Our target is a bacterial protein containing a DUF968 domain, and the sequence we use may be just one domain of it. The site is a largely hydrophobic helical surface, bordered by charged residues and a neighbouring loop.

Here is the target: MRKADKSHMNRIAEIGCILCDHLGYGRTPAHLHHIREGQGMSQRASNFLVVPLCPEHHQGNSGVHGLGEKGFYTRYKLSELDLLAMTIEKLYDNIR

And here is our starting minibinder, 63 residues long: EEESEEELGARLLELLLRAVSRFQEDGDYSREDAAREFAERFDPAMARLGLKIFERIVRRLRR

Folding the sequences together gives this model.
């Protein structure tokens, strides 16, 4: 892993779970989820295309893996690309 | 020579952040300008990904 990749992933991890932030739960420790939007794109995505999700929102029954793509959208009205956009917006605000 | 996945992702993120910044700071910079820049620098699939992300970011910033 290059130094630039590690620095980016650390900055993403410092945001905390982006979904908890959206829902107003405050800062929650997060794991990094590589997005899988579209066929083939996930194999070309890198450590720069990640979203921070807590274990529950990542692997739990209320998360991306537990609910599946349709269930997640139905519950939160957010896609993985929406989560990525929210994450990058936070980075942009922090860089400014 | 073939570009690694990490290099490709880094280039996409870099252009994306610059495009968002220009959209916010330059009144003449449009969504079409961003789409053209993504298409010039990436294959069609990656360019579509970049533009989709760009559109979602600017939509949220304009809210």
């Amino acid at each position: 892993m290059r130094k630039a990749d590690k620095s980016h992933m650390n900055r993403i991890a410092e945001i905390g779970c982006i979904l908890c932030d959206h829902l107003g739960y405050g800062r929650t420790p997060a794991h990094l989820h590589h997005i899988r939007e579209g066929q083939g794109m996930s194999q070309r995505a890198s450590n720069f295309l990640v979203v921070p999700l807590c274990p529950e929102h990542h692997q739990g029954n209320s998360g991306v893996h537990g609910l599946g793509e349709k269930g997640f959208y139905t519950r939160y009205k957010l896609s993985e690309l929406d989560l990525l956009a929210m994450t990058i917006e936070k980075l942009y605000d922090n860089i400014r | 020579e073939e570009e690694s996945e990490e290099e490709l992702g880094a280039r996409l993120l870099e252009l994306l952040l610059r495009a968002v910044s220009r959209f916010q700071e330059d009144g003449d910079y449009s969504r079409e300008d961003a789409a053209r820049e993504f298409a010039e620098r990436f294959d069609p699939a990656m360019a579509r990904l970049g533009l989709k992300i760009f559109e979602r970011i600017v939509r949220r910033l304009r809210r």

At the outset, the binder's first helix lays L13, L16 and V20 across the target's F48, I88 and Y92. Its third helix sets I53 and I57 against the target's L81, L84, A85 and I88, while R56 and R60 form salt bridges with the target's D82 and E89.

We compare each mutant with the best design so far, which we call the reference. Every structure and outcome comes from computing and comparing predicted complexes, and nothing is measured.

## A45R

We begin in the third helix with A45R, which is predicted to stabilize the complex. Alanine only grazes the target's M41, whereas arginine hydrogen-bonds to the backbone of the target's G38. Elsewhere, binder S21 gains a hydrogen bond to target Y92. Either bond might contribute, though neither is established as the cause. This mutant becomes the reference.

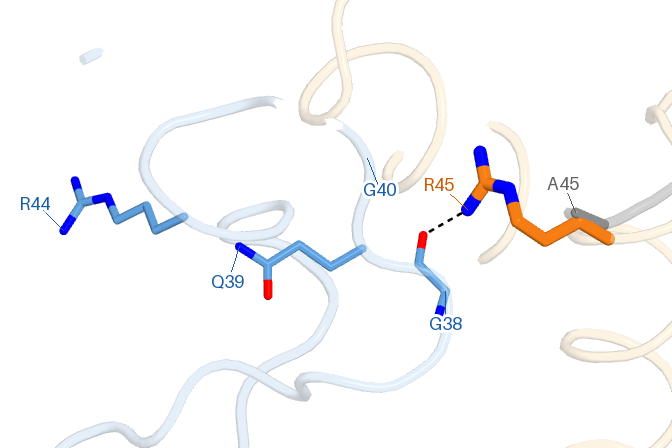
A45R near target G38, Q39, G40 and R44, with the old side chain in gray, the new one in orange and target residues in blue. In every panel, a dashed line is a polar contact in that particular model; some don't hold up in repeat predictions, and the text doesn't count them.

## L13N

L13N, in the first helix, ranks lower. Leucine rests against the target's F48 and I88, but asparagine only brushes H8 and I88, and binder S21 loses its hydrogen bond. A polar amide is probably a poor partner for this greasy patch, so leucine stays.

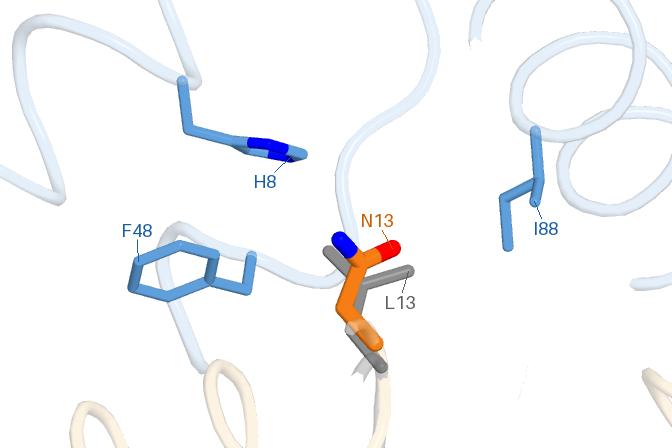
L13N beside target H8, F48 and I88.

## I57V

Trimming the third helix with I57V leaves the ranking about level. Both side chains sit on the target's A85 and I88, suggesting that one methyl group is dispensable. Binder R60 and L61 gain some packing, while S21 loses its hydrogen bond. We keep isoleucine.

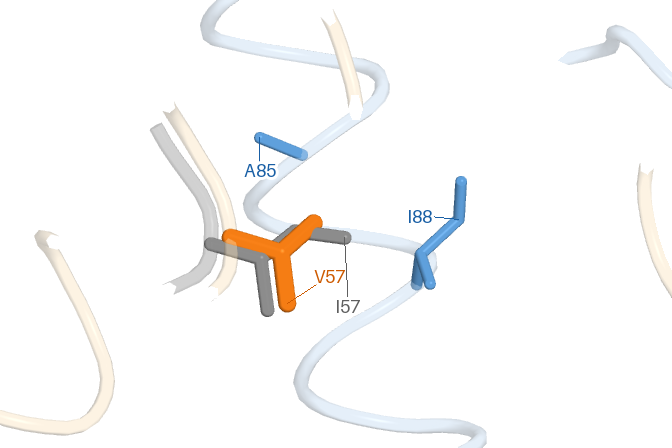
I57V with target A85 and I88.

## E1Q

At the binder's N-terminus, E1Q brings a predicted gain. The change removes a negative charge, but neither residue holds a steady contact with the target, and binder S21 loses its bond to target Y92. The contacts don't explain this result. Q1 joins R45 in the reference.

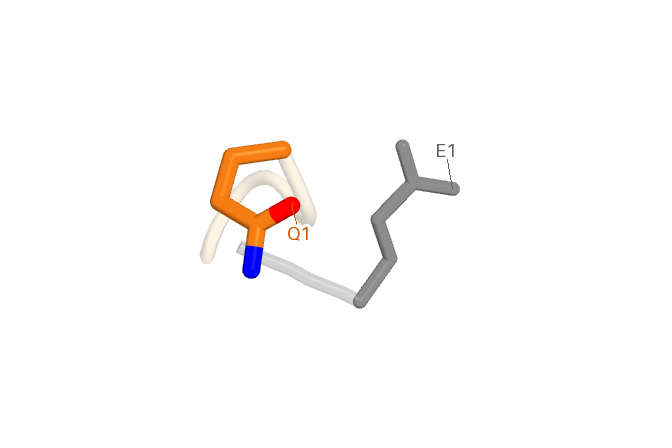
E1Q, with the old binder laid onto the new pose and no target residue near enough to draw.

## R56Y

R56Y is predicted to destabilize the complex severely. From the third helix, arginine lies along the target's L81 and D82 and forms a salt bridge with that aspartate. With tyrosine, the binder can no longer be placed reliably, so we have no new contacts to read. Presumably a rigid, neutral ring cannot replace a flexible chain with a positive tip. Arginine stays.

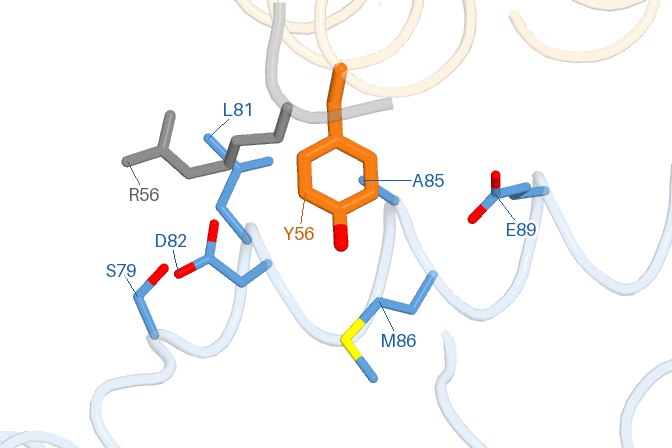
R56Y among target S79, L81, D82, A85, M86 and E89.

## A10E

Back in the first helix, A10E ranks higher. Glutamate keeps alanine's contact with the target's F48 and adds a salt bridge to the target's R2. The likely benefit is a side chain long enough to lie against the ring while offering a polar tip to the arginine. We carry E10 forward.

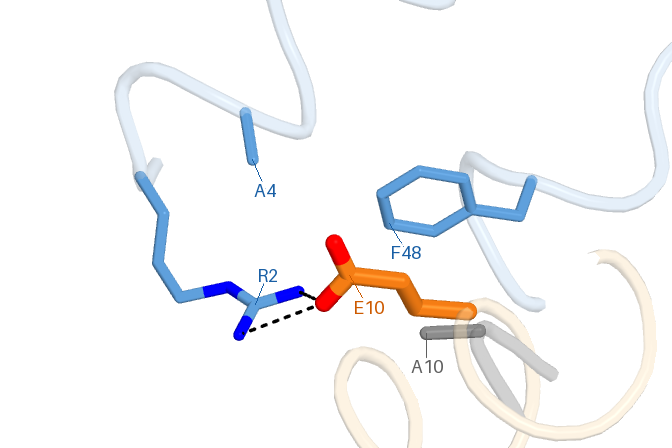
A10E near target R2, A4 and F48.

## E6N

One helical turn away, E6N is predicted to stabilize the complex. Glutamate holds a negative charge close to the target's D5, which is also negative. Asparagine instead hydrogen-bonds to D5 and to the backbone of the target's N47, so we seem to be trading repulsion for attraction. N6 enters the reference.

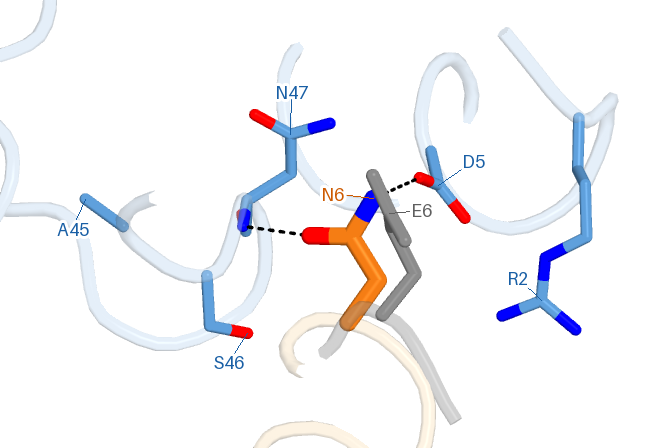
E6N with target R2, D5, A45, S46 and N47.

## V20I

V20I makes little difference to the prediction. Either residue leans from the first helix onto the target's Y92, and the extra methyl finds no new partner. Farther off, binder R45 loses its packing against target G38. We stay with valine.

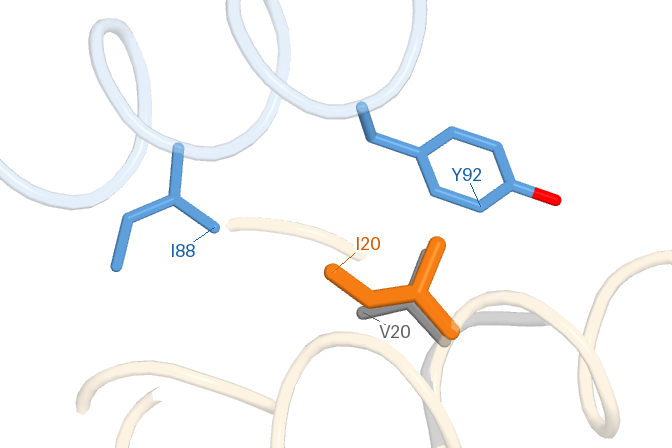
V20I beside target I88 and Y92.

## Q24R

Further along that helix, Q24R ranks about the same as the reference. Glutamine hardly reaches the target's Y92, while arginine lies against it and forms a salt bridge with the target's D93. Why no gain? Perhaps the pairing only repays the cost of taking both charges partly out of water. The change is set aside.

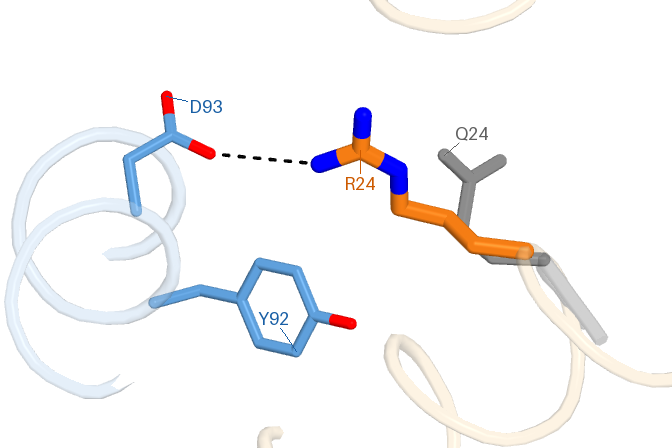
Q24R near target Y92 and D93.

## L61D

L61D, late in the third helix, gives a predicted loss. Leucine nestles against the target's E89, and aspartate puts a like charge beside it, which probably repels. The first helix shifts its contacts too: E5, N6 and L16 gain some, but L13 loses the target's F48 and L91, and V20 loses the target's Y92. We keep leucine.

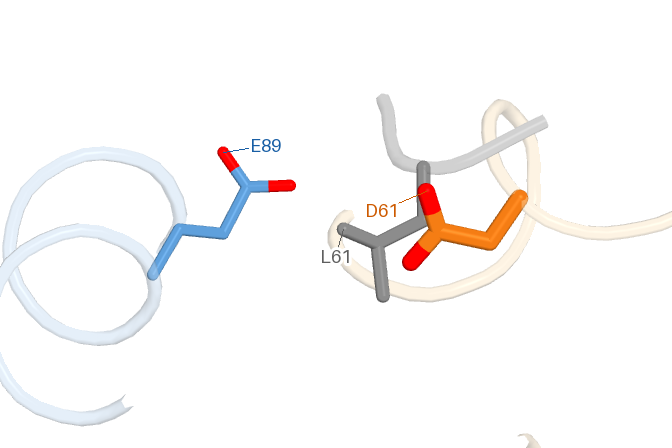
L61D next to target E89.

## I57W

The I57W mutant ranks lower. Isoleucine covers the target's A85 and I88, whereas tryptophan meets I88 and E89. Although binder N6 and I53 pick up contacts, L13, V20 and R45 lose packing against target L91, Y92 and G38, respectively. The bulky ring may be nudging the binder out of register. The reference is unchanged.

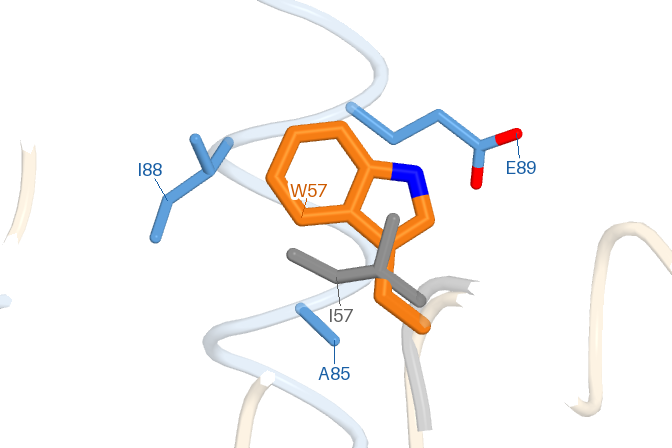
I57W with target A85, I88 and E89.

## E10Q

With E10Q, the ranking holds roughly steady. Glutamine still rests on the target's F48, and a hydrogen bond to the target's R2 replaces the salt bridge. That suggests reach and polarity matter more here than charge itself. Glutamate remains in the reference.

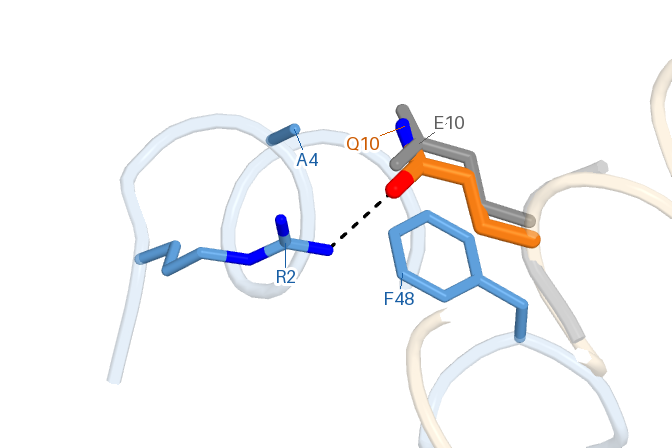
E10Q beside target R2, A4 and F48.

## L17N

L17N, in the first helix, comes out about even. Leucine contacts the target's Y92 and I95; asparagine keeps Y92 and hydrogen-bonds to the target's N94. Elsewhere in the binder, E5 and N6 gain contacts, L13 and L61 lose some, and V20 moves from target Y92 to I95. These exchanges may simply cancel, and we retain leucine.

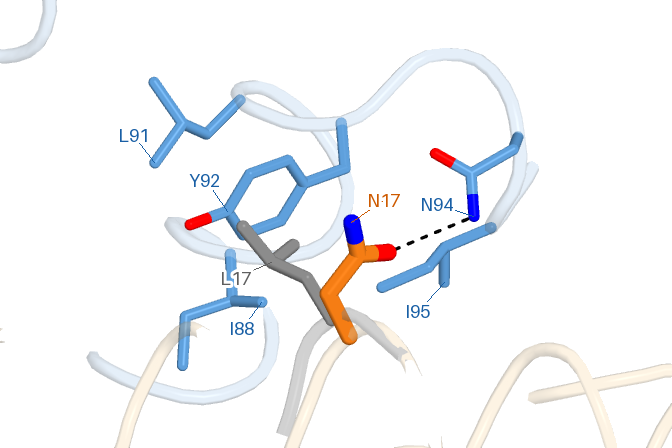
L17N among target I88, L91, Y92, N94 and I95.

## E5K

Reversing a first-helix charge with E5K yields no clear predicted gain or loss. Glutamate skims the target's Q39, R44 and S46. Lysine hydrogen-bonds to the backbone of R44 and lies against the target's A45 and S46. Binder N6 and L16 add contacts too, but binder R45 loses its bond to target G38. The change is not kept.

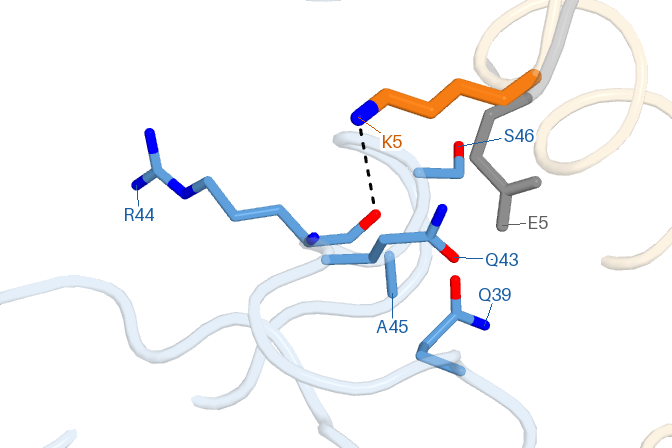
E5K near target Q39, Q43, R44, A45 and S46.

## R45S

R45S ranks about level with the reference. Arginine hydrogen-bonds to the backbone of the target's G38 and touches G38 and Q39, while serine makes no lasting contact. Binder E5 and N6 gain contacts with target S46 and D5, which might compensate. So arginine's hold on the loop looks dispensable, and may not explain its earlier advantage over alanine. R45 stays.

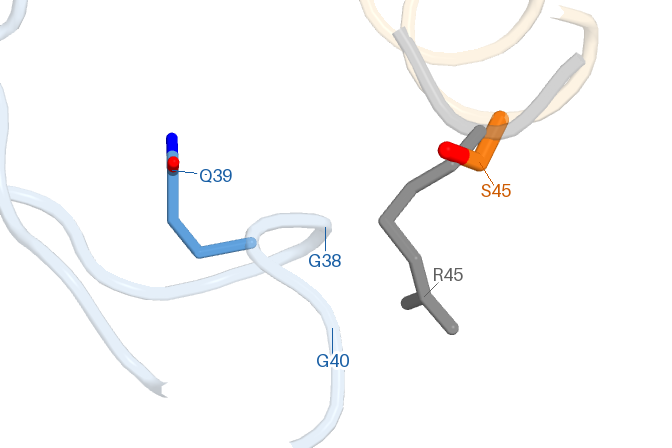
R45S with target G38, Q39 and G40.

## E10D

Shortening a side chain with E10D produces a large predicted loss. Glutamate engages the target's R2 and F48, but aspartate holds neither. Binder L13 also loses target L91, and binder L49 loses target L81. The charge is identical and glutamine is tolerated, so lost reach is a likely cause, perhaps compounded by aspartate's poorer fit in helices. We keep glutamate.

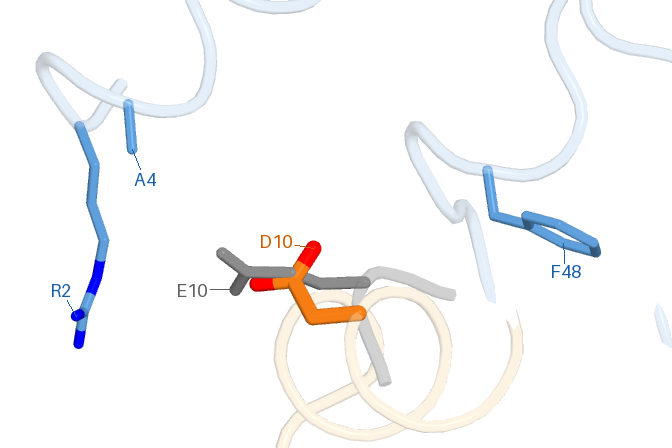
E10D near target R2, A4 and F48.

## S21F

S21F is predicted to be roughly neutral. From the first helix, serine makes only glancing contact with the target's Y92, and phenylalanine settles against it. Aromatic rings often pair well, but this pairing appears to add little, and serine stays.

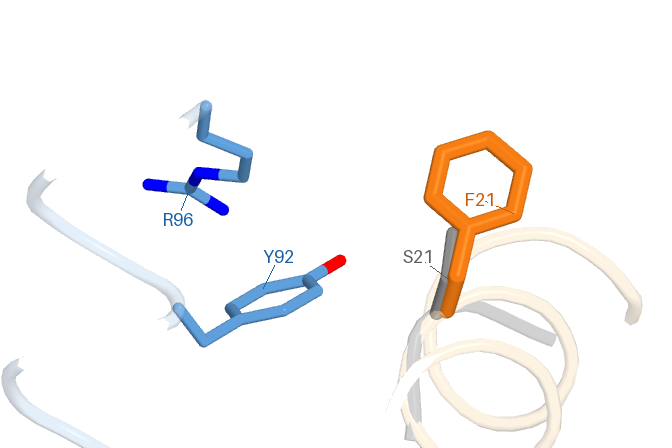
S21F beside target Y92 and R96.

## S21W

A larger ring, in S21W, also leaves the ranking about where it is. Tryptophan lies against the target's Y92, which serine scarcely meets. Together, the two mutants suggest that this position has room for bulk without rewarding it. The reference stands.

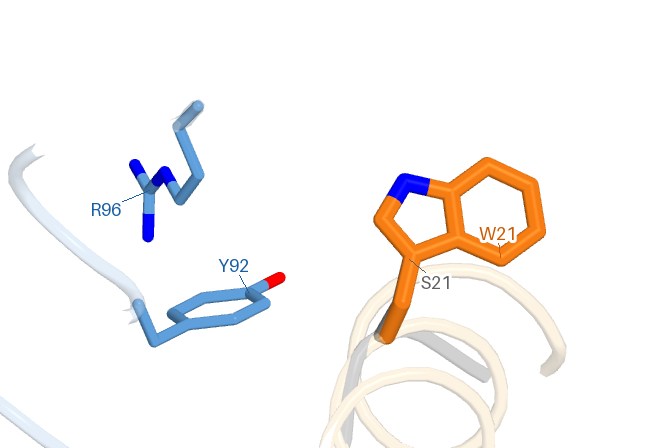
S21W beside target Y92 and R96.

## What this target wants

Our best design carries E1Q, E6N, A10E and A45R. It ranks far higher than the start, and its interface is predicted with confidence.

Here is its sequence: QEESENELGERLLELLLRAVSRFQEDGDYSREDAAREFAERFDPRMARLGLKIFERIVRRLRR

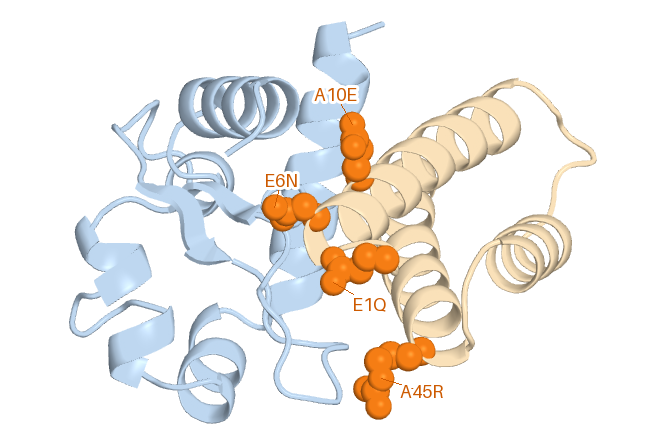
The whole final complex, with the target in pale blue, the binder in pale orange and side chains that differ from the start as orange spheres.

The predictions favor a hydrophobic centre supplied by two helices. Binder L13 covers the target's F48, I88 and L91, while binder I53 and I57 cover the target's L81, L84, A85 and I88. Position 13 prefers leucine to a polar amide, and position 57 suits a compact residue such as isoleucine or valine. Binder L17 and V20 extend this surface to the target's Y92, where substitutions are tolerated but extra packing brings no predicted gain.

Around that centre, the predictions favor matched polar partners: a neutral amide at binder position 6 facing target D5, and glutamate or glutamine at position 10 reaching target R2. Binder K52, R56 and R60 pair with the target's E37, D82 and E89, though only R56 is tested here. At binder position 45, arginine and serine serve about equally.

Finally, the predictions warn us against placing acids beside the target's D5 or E89, shortening binder position 10 to aspartate, crowding position 57 with tryptophan, or trading the arginine at 56 for tyrosine.